The target is a DUF4296 domain-containing protein from Flavobacteriaceae, possibly a single domain of the full protein. The site is a mostly helical surface that mixes nonpolar, polar and charged side chains, and the binder is a nanobody.

Target sequence: MDNKLKMKNILLLLTLSFFIGCKAQKQSTSNNYQEIKDFKKYVLFQCLYKGIPVKDSLLRAEGSAAMYVQKGSYDIEYYEKAVDFINDYLIRSEDKYNSKTGANLTMIKCIDLYESEELNEFIKSLEK

Starting nanobody: QVQLQESGGGLVQAGGSLRLSCAASGSISGIQSRGWYRQAPGKQRELVAVILGGVLDYADSVKGRFTISRDNAKNTVYLQMDSLRPEDTAVYYCNALALRDIVKIYWGQGTQVTVSS

Structure prediction before any mutation:
């Protein structure tokens, strides 16, 4: 019985098992993380829509929020509660984002929400 | 108020084709997106295809076999299903999303698609 061939087969089996394990763990983590990322993008695009004061035809036709709802995994009530949360944020943050030149700062305001711990806490509150 | 009605389901042998229709009626001006979902027995409802403006997207399991399209004059979206497999057996639902002035999802009642071996 050739010991070289036996050791080669054992090493091959060990490396295969290692790759299978890594693959499974990575897929599980990636799926959950992706759902949260997509929901945050929904929040961002709805914040931009709600916060921009003039709703022209281009803004009304913008569909990124709808795409993330269609591809998302949450129930509709989560997306509805997010609208209430966004409206509350826009009101609460009004004084913080005053421009000295009169510029509209909705994009900065909404990017800050997208990156905030407050949004993370809101999402956790939906996942009873 | 928006109402959605699916049609075109039925029994078909593996490798065959069906075309589903989803007619929309009512106040459709706020609708941004239309989609097709399916639910097999004992499984969760899953996304099949989405149409939003000129953008089309598909679940990986149906890419290259299914095609979503629309006829704006008839307020109807279609799902052309080719090269059907037994695992495509499900109740197929269409939806419509309004996310601007109101936030609402409208669902049809569903149509059965059964693919036999």
């Amino acid at each position: 019985m050739d010991n070289k061939l036996k050791m080669k087969n054992i090493l091959l089996l060990l490396t295969l098992s290692f790759f299978i394990g890594c693959k499974a763990q990575k897929q599980s983590t990636s799926n959950n993380y992706q759902e949260i990322k997509d929901f945050k993008k929904y929040v961002l695009f709805q914040c931009l829509y709600k916060g921009i004061p003039v709703k022209d035809s281009l803004l009304r036709a913008e569909g990124s929020a709808a795409m993330y709802v269609q591809k998302g995994s949450y129930d509709i009530e989560y997306y509805e509660k997010a609208v209430d949360f966004i409206n509350d944020y826009l009101i609460r943050s009004e004084d913080k984002y005053n421009s000295k030149t009169g510029a509209n700062l909705t994009m900065i305001k909404c990017i800050d929400l997208y990156e905030s711990e407050e949004l993370n806490e809101f999402i956790k509150s939906l996942e009873k | 108020q928006v109402q959605l009605q699916e049609s075109g389901g039925g029994l078909v042998q593996a490798g065959g084709s069906l075309r589903l229709s989803c007619a929309a009626s009512g106040s459709i001006s706020g609708i941004q997106s239309r989609g097709w979902y399916r639910q097999a027995p004992g499984k969760q409802r899953e996304l099949v295809a989405v149409i939003l403006g000129g953008v089309l997207d598909y679940a990986d399991s149906v890419k290259g076999r299914f095609t979503i399209s629309r006829d704006n004059a008839k307020n109807t979206v279609y799902l052309q299903m080719d090269s059907l497999r037994p695992e495509d057996t499900a109740v197929y639902y269409c939806n419509a999303l309004a996310l601007r002035d109101i936030v609402k999802i409208y669902w049809g009642q569903g149509t059965q698609v059964t693919v036999s071996s």

Residues are numbered sequentially along each chain, not by an antibody scheme, and every substitution is in the binder. All structures and binding outcomes here are computed predictions, not measurements.

Q: What does L to V at position 99, in CDR3, do to the starting design?

A: The predicted effect is positive, and V99 is carried forward. Like leucine, valine lies against target A65, A66 and V69 and hydrogen-bonds to target Q46 through its backbone. Binder V103 gains contact with target I76 and Y79, although binder D101 loses its salt bridge to target R60 and binder Y37 loses a hydrogen bond to target Q70. The shorter side chain may let the loop settle more closely.

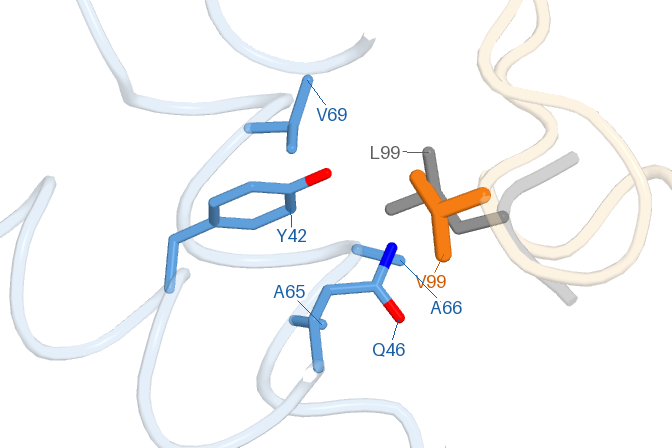
L to V at position 99 near target Q46, A65, A66 and V69, with the old side chain gray, the new one orange and target residues blue. Only one of the repeated predictions is pictured each time, with dashes for its possible hydrogen bonds; the text follows the consensus of the predictions, so the two can differ.

Q: How does K to Y at position 104, in CDR3, compare with the best design so far?

A: The predicted effect is strongly negative. The lysine only grazes target I76, yet with tyrosine the binder has no reliable placement. So light a contact does not explain the result.

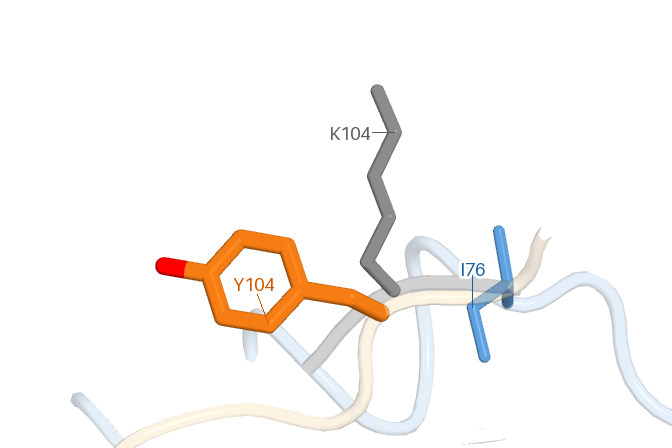
K to Y at position 104 beside target I76, overlaid on the earlier design's pose.

Q: What about N to P at position 95 with V to L at position 99, both in CDR3?

A: Together they have a strongly negative predicted effect. No dependable complex emerges. Leucine at 99 was accommodated in the starting design, which points to the proline. It cannot reproduce the hydrogen bond from binder N95 to target Q70, and it may distort the base of the loop.

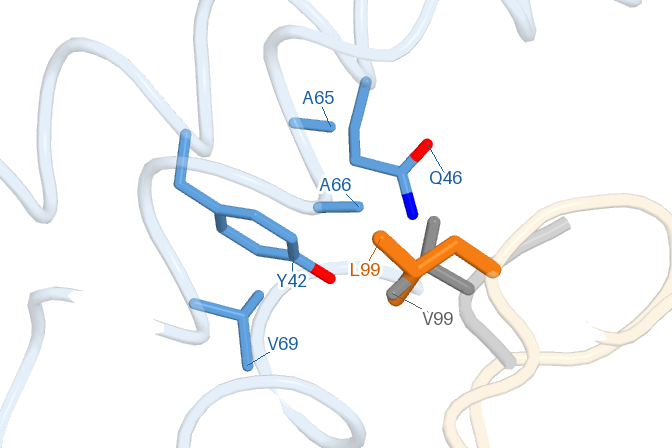
V to L at position 99 near target Q46, A65, A66 and V69.

Q: What follows from N to R at position 95 with R to V at position 100?

A: This trial's predicted effect is strongly negative, and the binding arrangement becomes uncertain. Besides replacing the asparagine that bonds to target Q70, it removes a well-connected CDR3 residue. Binder R100 rests against target Y49 and hydrogen-bonds to target Q46 and the backbone of target E62, while its own backbone bonds to target K50. Either substitution could be responsible.

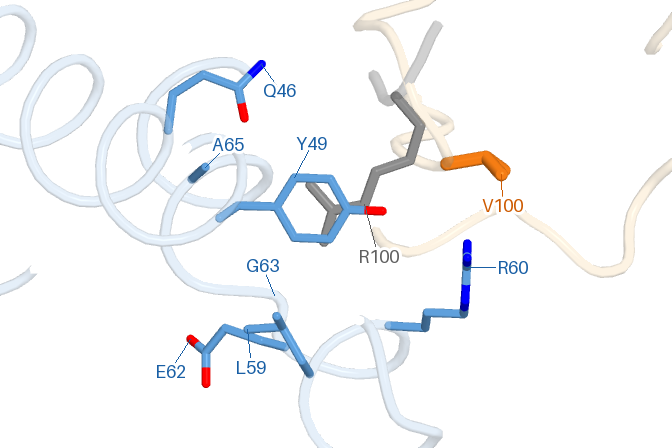
R to V at position 100 near target Q46, Y49 and E62.

Q: How does K to G at position 104 fare?

A: The effect is predicted to be strongly negative. Glycine brushes target I76 just as lysine does. Farther away, binder Y37 regains a hydrogen bond to target Q70, but binder L47 and D57 lose their hold on target K71, including the D57 salt bridge. Since tyrosine also does poorly here, the lysine may support the loop's shape or charge balance.

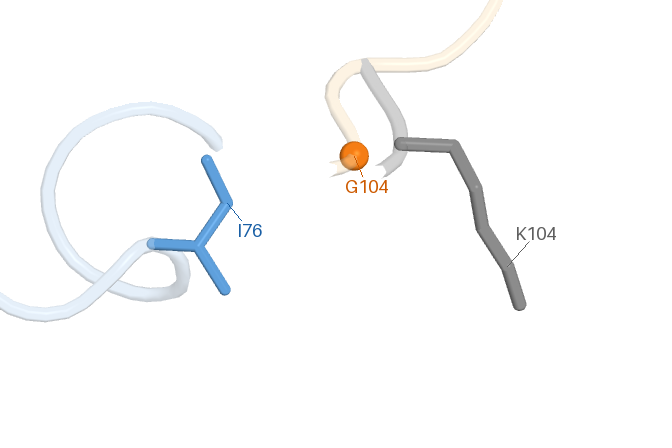
K to G at position 104 beside target I76.

Q: What happens with L to Y at position 97 and I to G at position 105, both in CDR3?

A: The pair is strongly negative in its predicted effect, leaving no trustworthy pose. Binder L97 sits against target A66, V69 and Q70, and binder I105 covers target I76. Tyrosine may crowd the first patch, and glycine has no side chain to cover the second, but the trial cannot separate the two.

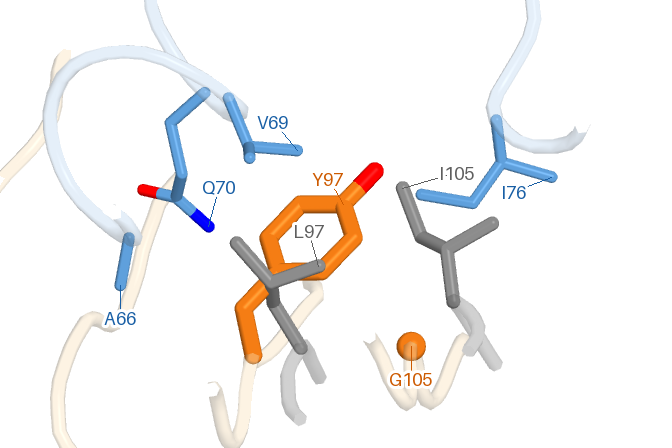
L to Y at position 97 and I to G at position 105, with target A66, V69, Q70 and I76.

Q: And R to T at position 34, in CDR1, with V to A at position 50, in CDR2?

A: The predicted effect is negative. The backbone hydrogen bond from binder position 34 to target Q70 fades to a marginal contact, and alanine at 50 still meets Q70 but no longer reaches target M67. Binder S33 and Y37 add contacts with Q70, while binder L47 and D57 let go of target K71. Thinner coverage of M67 and K71 may outweigh the gains.

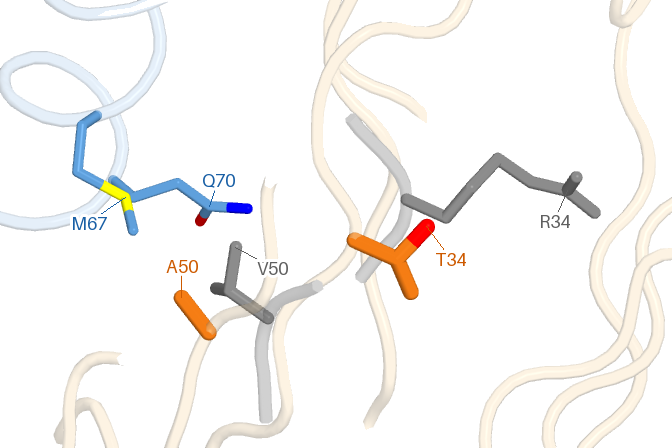
R to T at position 34 and V to A at position 50, with target M67 and Q70.

Q: What does V to K at position 103, in CDR3, do?

A: It has a strongly negative predicted effect, and the binder cannot be placed with confidence. The valine nestles against target I76, Y79 and E80. Lysine might seem a natural partner for E80, but its long, charged side chain probably suits the neighbouring isoleucine and aromatic ring poorly.

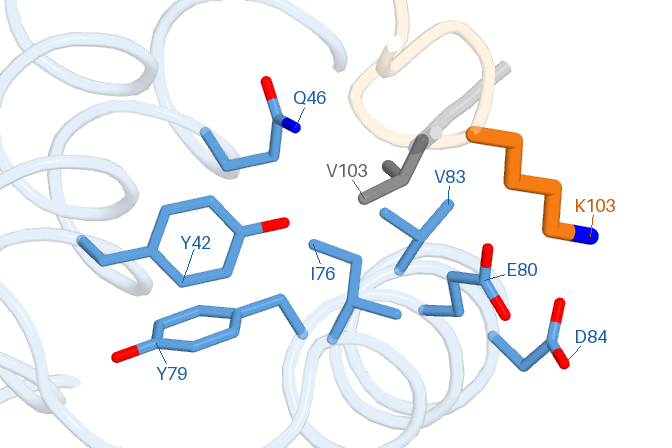
V to K at position 103 near target I76, Y79, E80 and V83.

Q: What comes of R to G at position 100 with V to I at position 103?

A: The predicted effect comes out negative. Isoleucine keeps the valine's contacts and also reaches target V83. Glycine offers only a backbone hydrogen bond to target Q46, giving up the arginine's links to target Y49, K50 and E62. Other contacts shift both ways, including loss of binder V99's backbone bond to Q46. The missing arginine is the likelier cause, though neither substitution is tested alone.

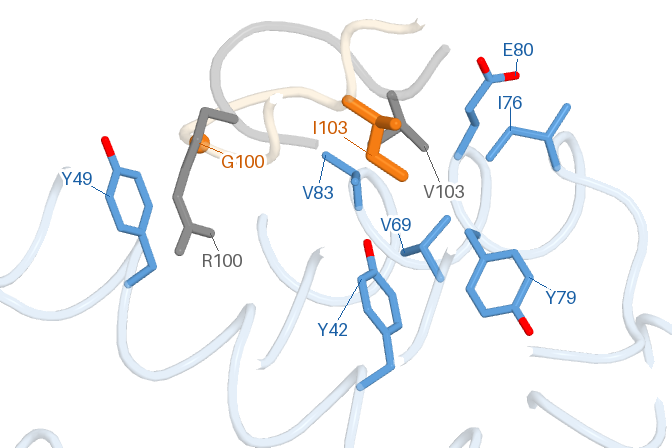
R to G at position 100 and V to I at position 103, with target Y49, I76, Y79, E80 and V83.

Q: How do Q to F at position 32 and S to T at position 33, both in CDR1, turn out?

A: Their joint predicted effect is strongly negative. Phenylalanine spreads over target R60, A61, G63 and A66 but cannot make the glutamine's hydrogen bond to the backbone of target E62. Threonine meets target A66 and M67 and bonds to target Q70. Meanwhile binder L47, L52 and V99 lose touch with target K71, A66 and V69, respectively, so the extra bulk may displace the rest of the interface.

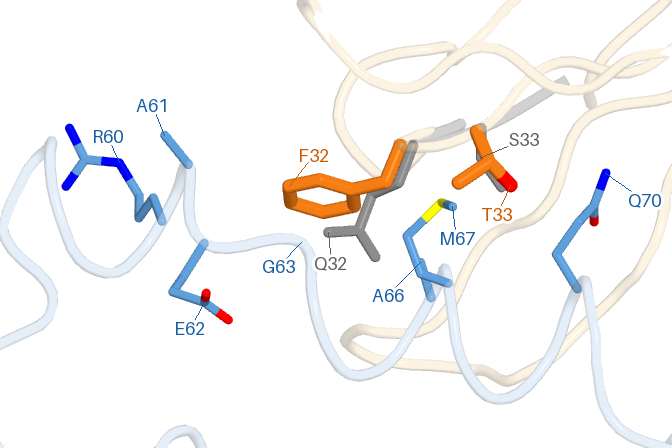
Q to F at position 32 and S to T at position 33, with target R60, A61, G63, A66, M67 and Q70.

Q: What is the result of V to E at position 99?

A: A strongly negative effect is predicted, with no convincing bound pose. The valine faces the nonpolar side chains of target A65, A66 and V69. Glutamate would probably have to shed water there without finding a compensating charge.

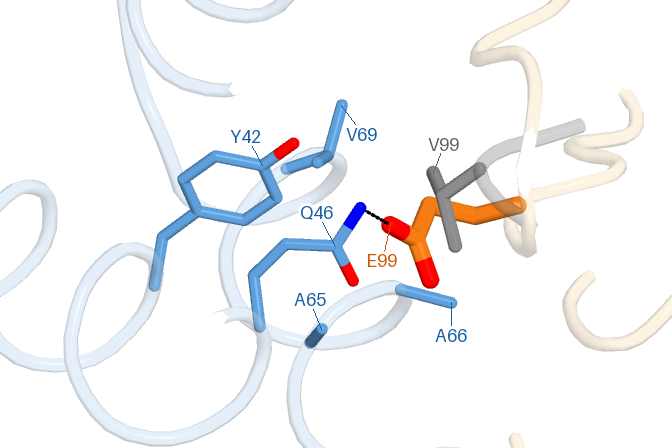
V to E at position 99 near target Q46, A65, A66 and V69.

Q: And V to S at position 99?

A: Here the predicted effect is negative. Serine preserves the backbone bond to target Q46 and the contact with target A66, but falls short of target A65 and V69. Binder R100 also loses its bond to the backbone of target E62, and gains at target Q70 and K50 do not compensate. Taken together, the variants at 99 suggest a preference for a compact nonpolar side chain.

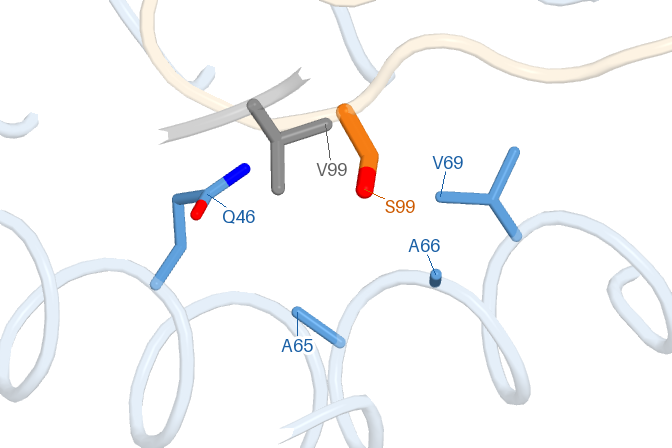
V to S at position 99 near target Q46, A65, A66 and V69.

Q: What about V to I at position 50 with R to V at position 100?

A: The combination has a negative predicted effect. Isoleucine adds target K71 to its contacts with target M67 and Q70, while binder L47 loses K71. Valine at 100 still touches target Y49 but makes none of the arginine's hydrogen bonds, which plausibly accounts for the decline. A pose survives with V100 here, hinting that arginine at 95 contributed to the earlier, larger drop.

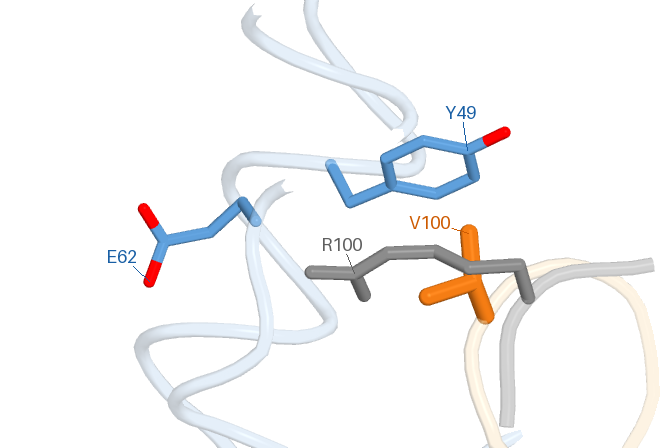
R to V at position 100 near target Y49 and E62, with the earlier binder overlaid on the new pose.

Q: How does R to Y at position 100 compare?

A: The predicted effect is negative. Tyrosine lies along target Q46, Y49, E62 and A65, keeps the backbone bond to target K50, and hydrogen-bonds to E62 and the backbone of A65. However, neither it nor binder Q32 now bonds to the backbone of E62. These extensive contacts do not readily explain the outcome, though arginine's positive charge may be the better match near that glutamate.

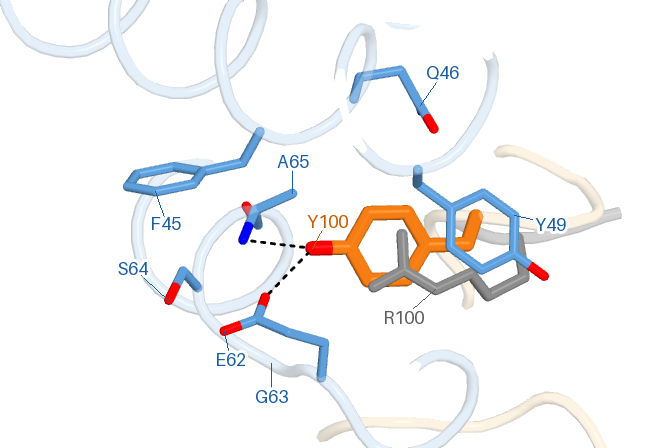
R to Y at position 100 near target Q46, Y49, E62 and A65.

Q: What happens with Q to N at position 32 and L to A at position 52, in CDR2?

A: The predicted effect is positive, and this becomes the best design so far. Asparagine gives up the bond to the backbone of target E62 and only skims target A66. Alanine stays against target G63 and M67 but leaves A66. Binder Y37 regains a hydrogen bond to target Q70, while binder V99 slips off target V69. Smaller side chains may ease the approach to the target, but the contacts do not establish this or show which substitution helps.

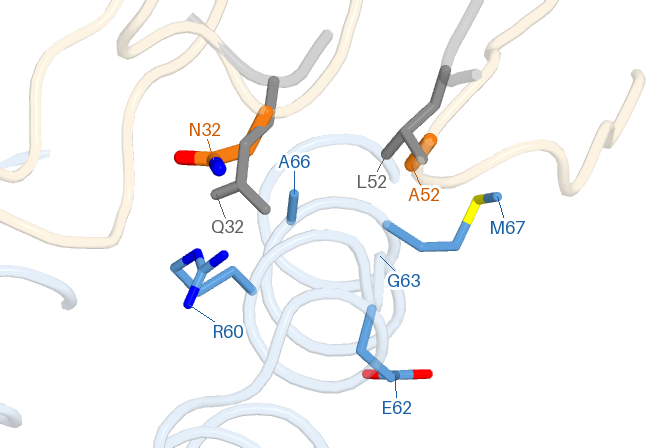
Q to N at position 32 and L to A at position 52, with target E62, G63, A66 and M67.

Q: What do R to M at position 34 and R to F at position 100 do?

A: Against the best design so far, their predicted effect is negative. At 34, both residues make only glancing contact with target Q70. Phenylalanine at 100 covers target Q46, Y49 and A65 and retains the backbone bond to target K50, but loses the bond to the backbone of target E62. That echoes the tyrosine result, although position 34 may also contribute.

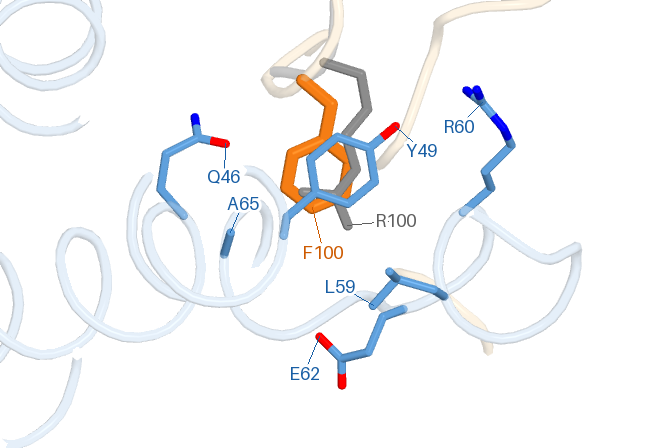
R to F at position 100 near target Q46, Y49, E62 and A65.

Q: What follows from L to Y at position 97 with V to N at position 103?

A: The predicted effect is strongly negative, and no pose is credible. Tyrosine enlarges the residue facing target A66, V69 and Q70, while asparagine puts a polar amide against target I76 and Y79. Both trials containing Y97 go this way, but it always has a companion substitution, so its own share is unknown.

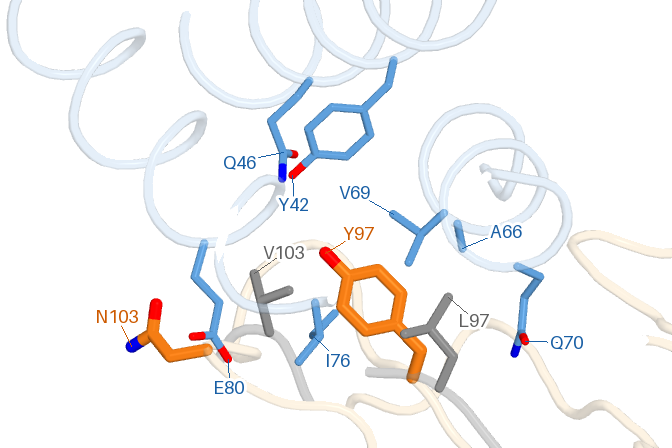
L to Y at position 97 and V to N at position 103, with target A66, V69, Q70, I76 and E80.

Q: How do N to R at position 32 and G to E at position 35, both in CDR1, fare?

A: Their predicted effect is strongly negative, with the binder's placement left in doubt. Binder N32 and G35 lie at the edge of contact with target A66 and Q70, respectively. Long, charged replacements may not fit, and the glycine may matter to the nanobody's own structure.

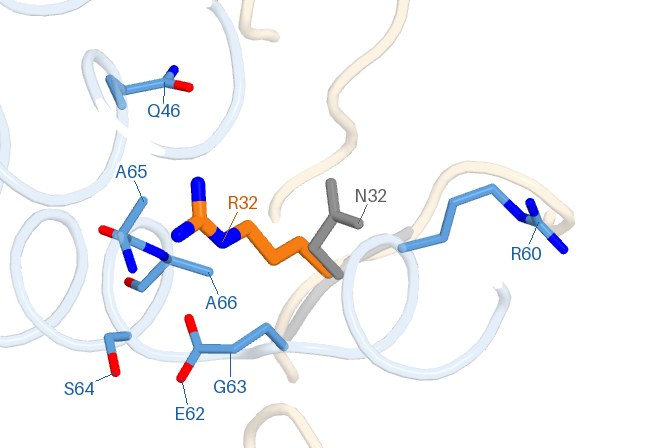
N to R at position 32 near target E62, G63 and A66, overlaid on the earlier design's pose.

The best design overall carries L to V at position 99, Q to N at position 32 and L to A at position 52. It is predicted to bind far better than the starting design, with moderate confidence in the modelled interface.

Final nanobody: QVQLQESGGGLVQAGGSLRLSCAASGSISGINSRGWYRQAPGKQRELVAVIAGGVLDYADSVKGRFTISRDNAKNTVYLQMDSLRPEDTAVYYCNALAVRDIVKIYWGQGTQVTVSS

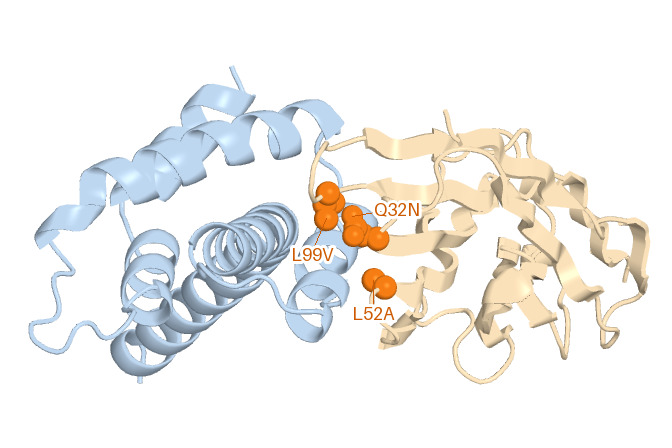
The whole final complex, with the target pale blue, the binder pale orange and the side chains that differ from the start as orange spheres.

The predictions favor a binder that surrounds target Q70 with hydrogen-bonding groups, here S33, Y37 and N95, and meets target K71 with L47 and the acidic D57. They favor modest aliphatic side chains over the nonpolar patches: binder V50, A52 and V55 at target M67, binder L97 and V99 around target A66, and binder V103 and I105 at target I76. Arginine is preferred at binder position 100, where it spans target Y49 and the backbone of target E62, and lysine is preferred at 104 despite its slight contact.

They disfavor polar or charged residues at 99 and charge at 103. With less certainty, because the substitutions came in pairs, they also disfavor bulk at 32 and 97, asparagine at 103 and replacing N95 or G35. On this target, added contacts alone do not promise better predicted binding.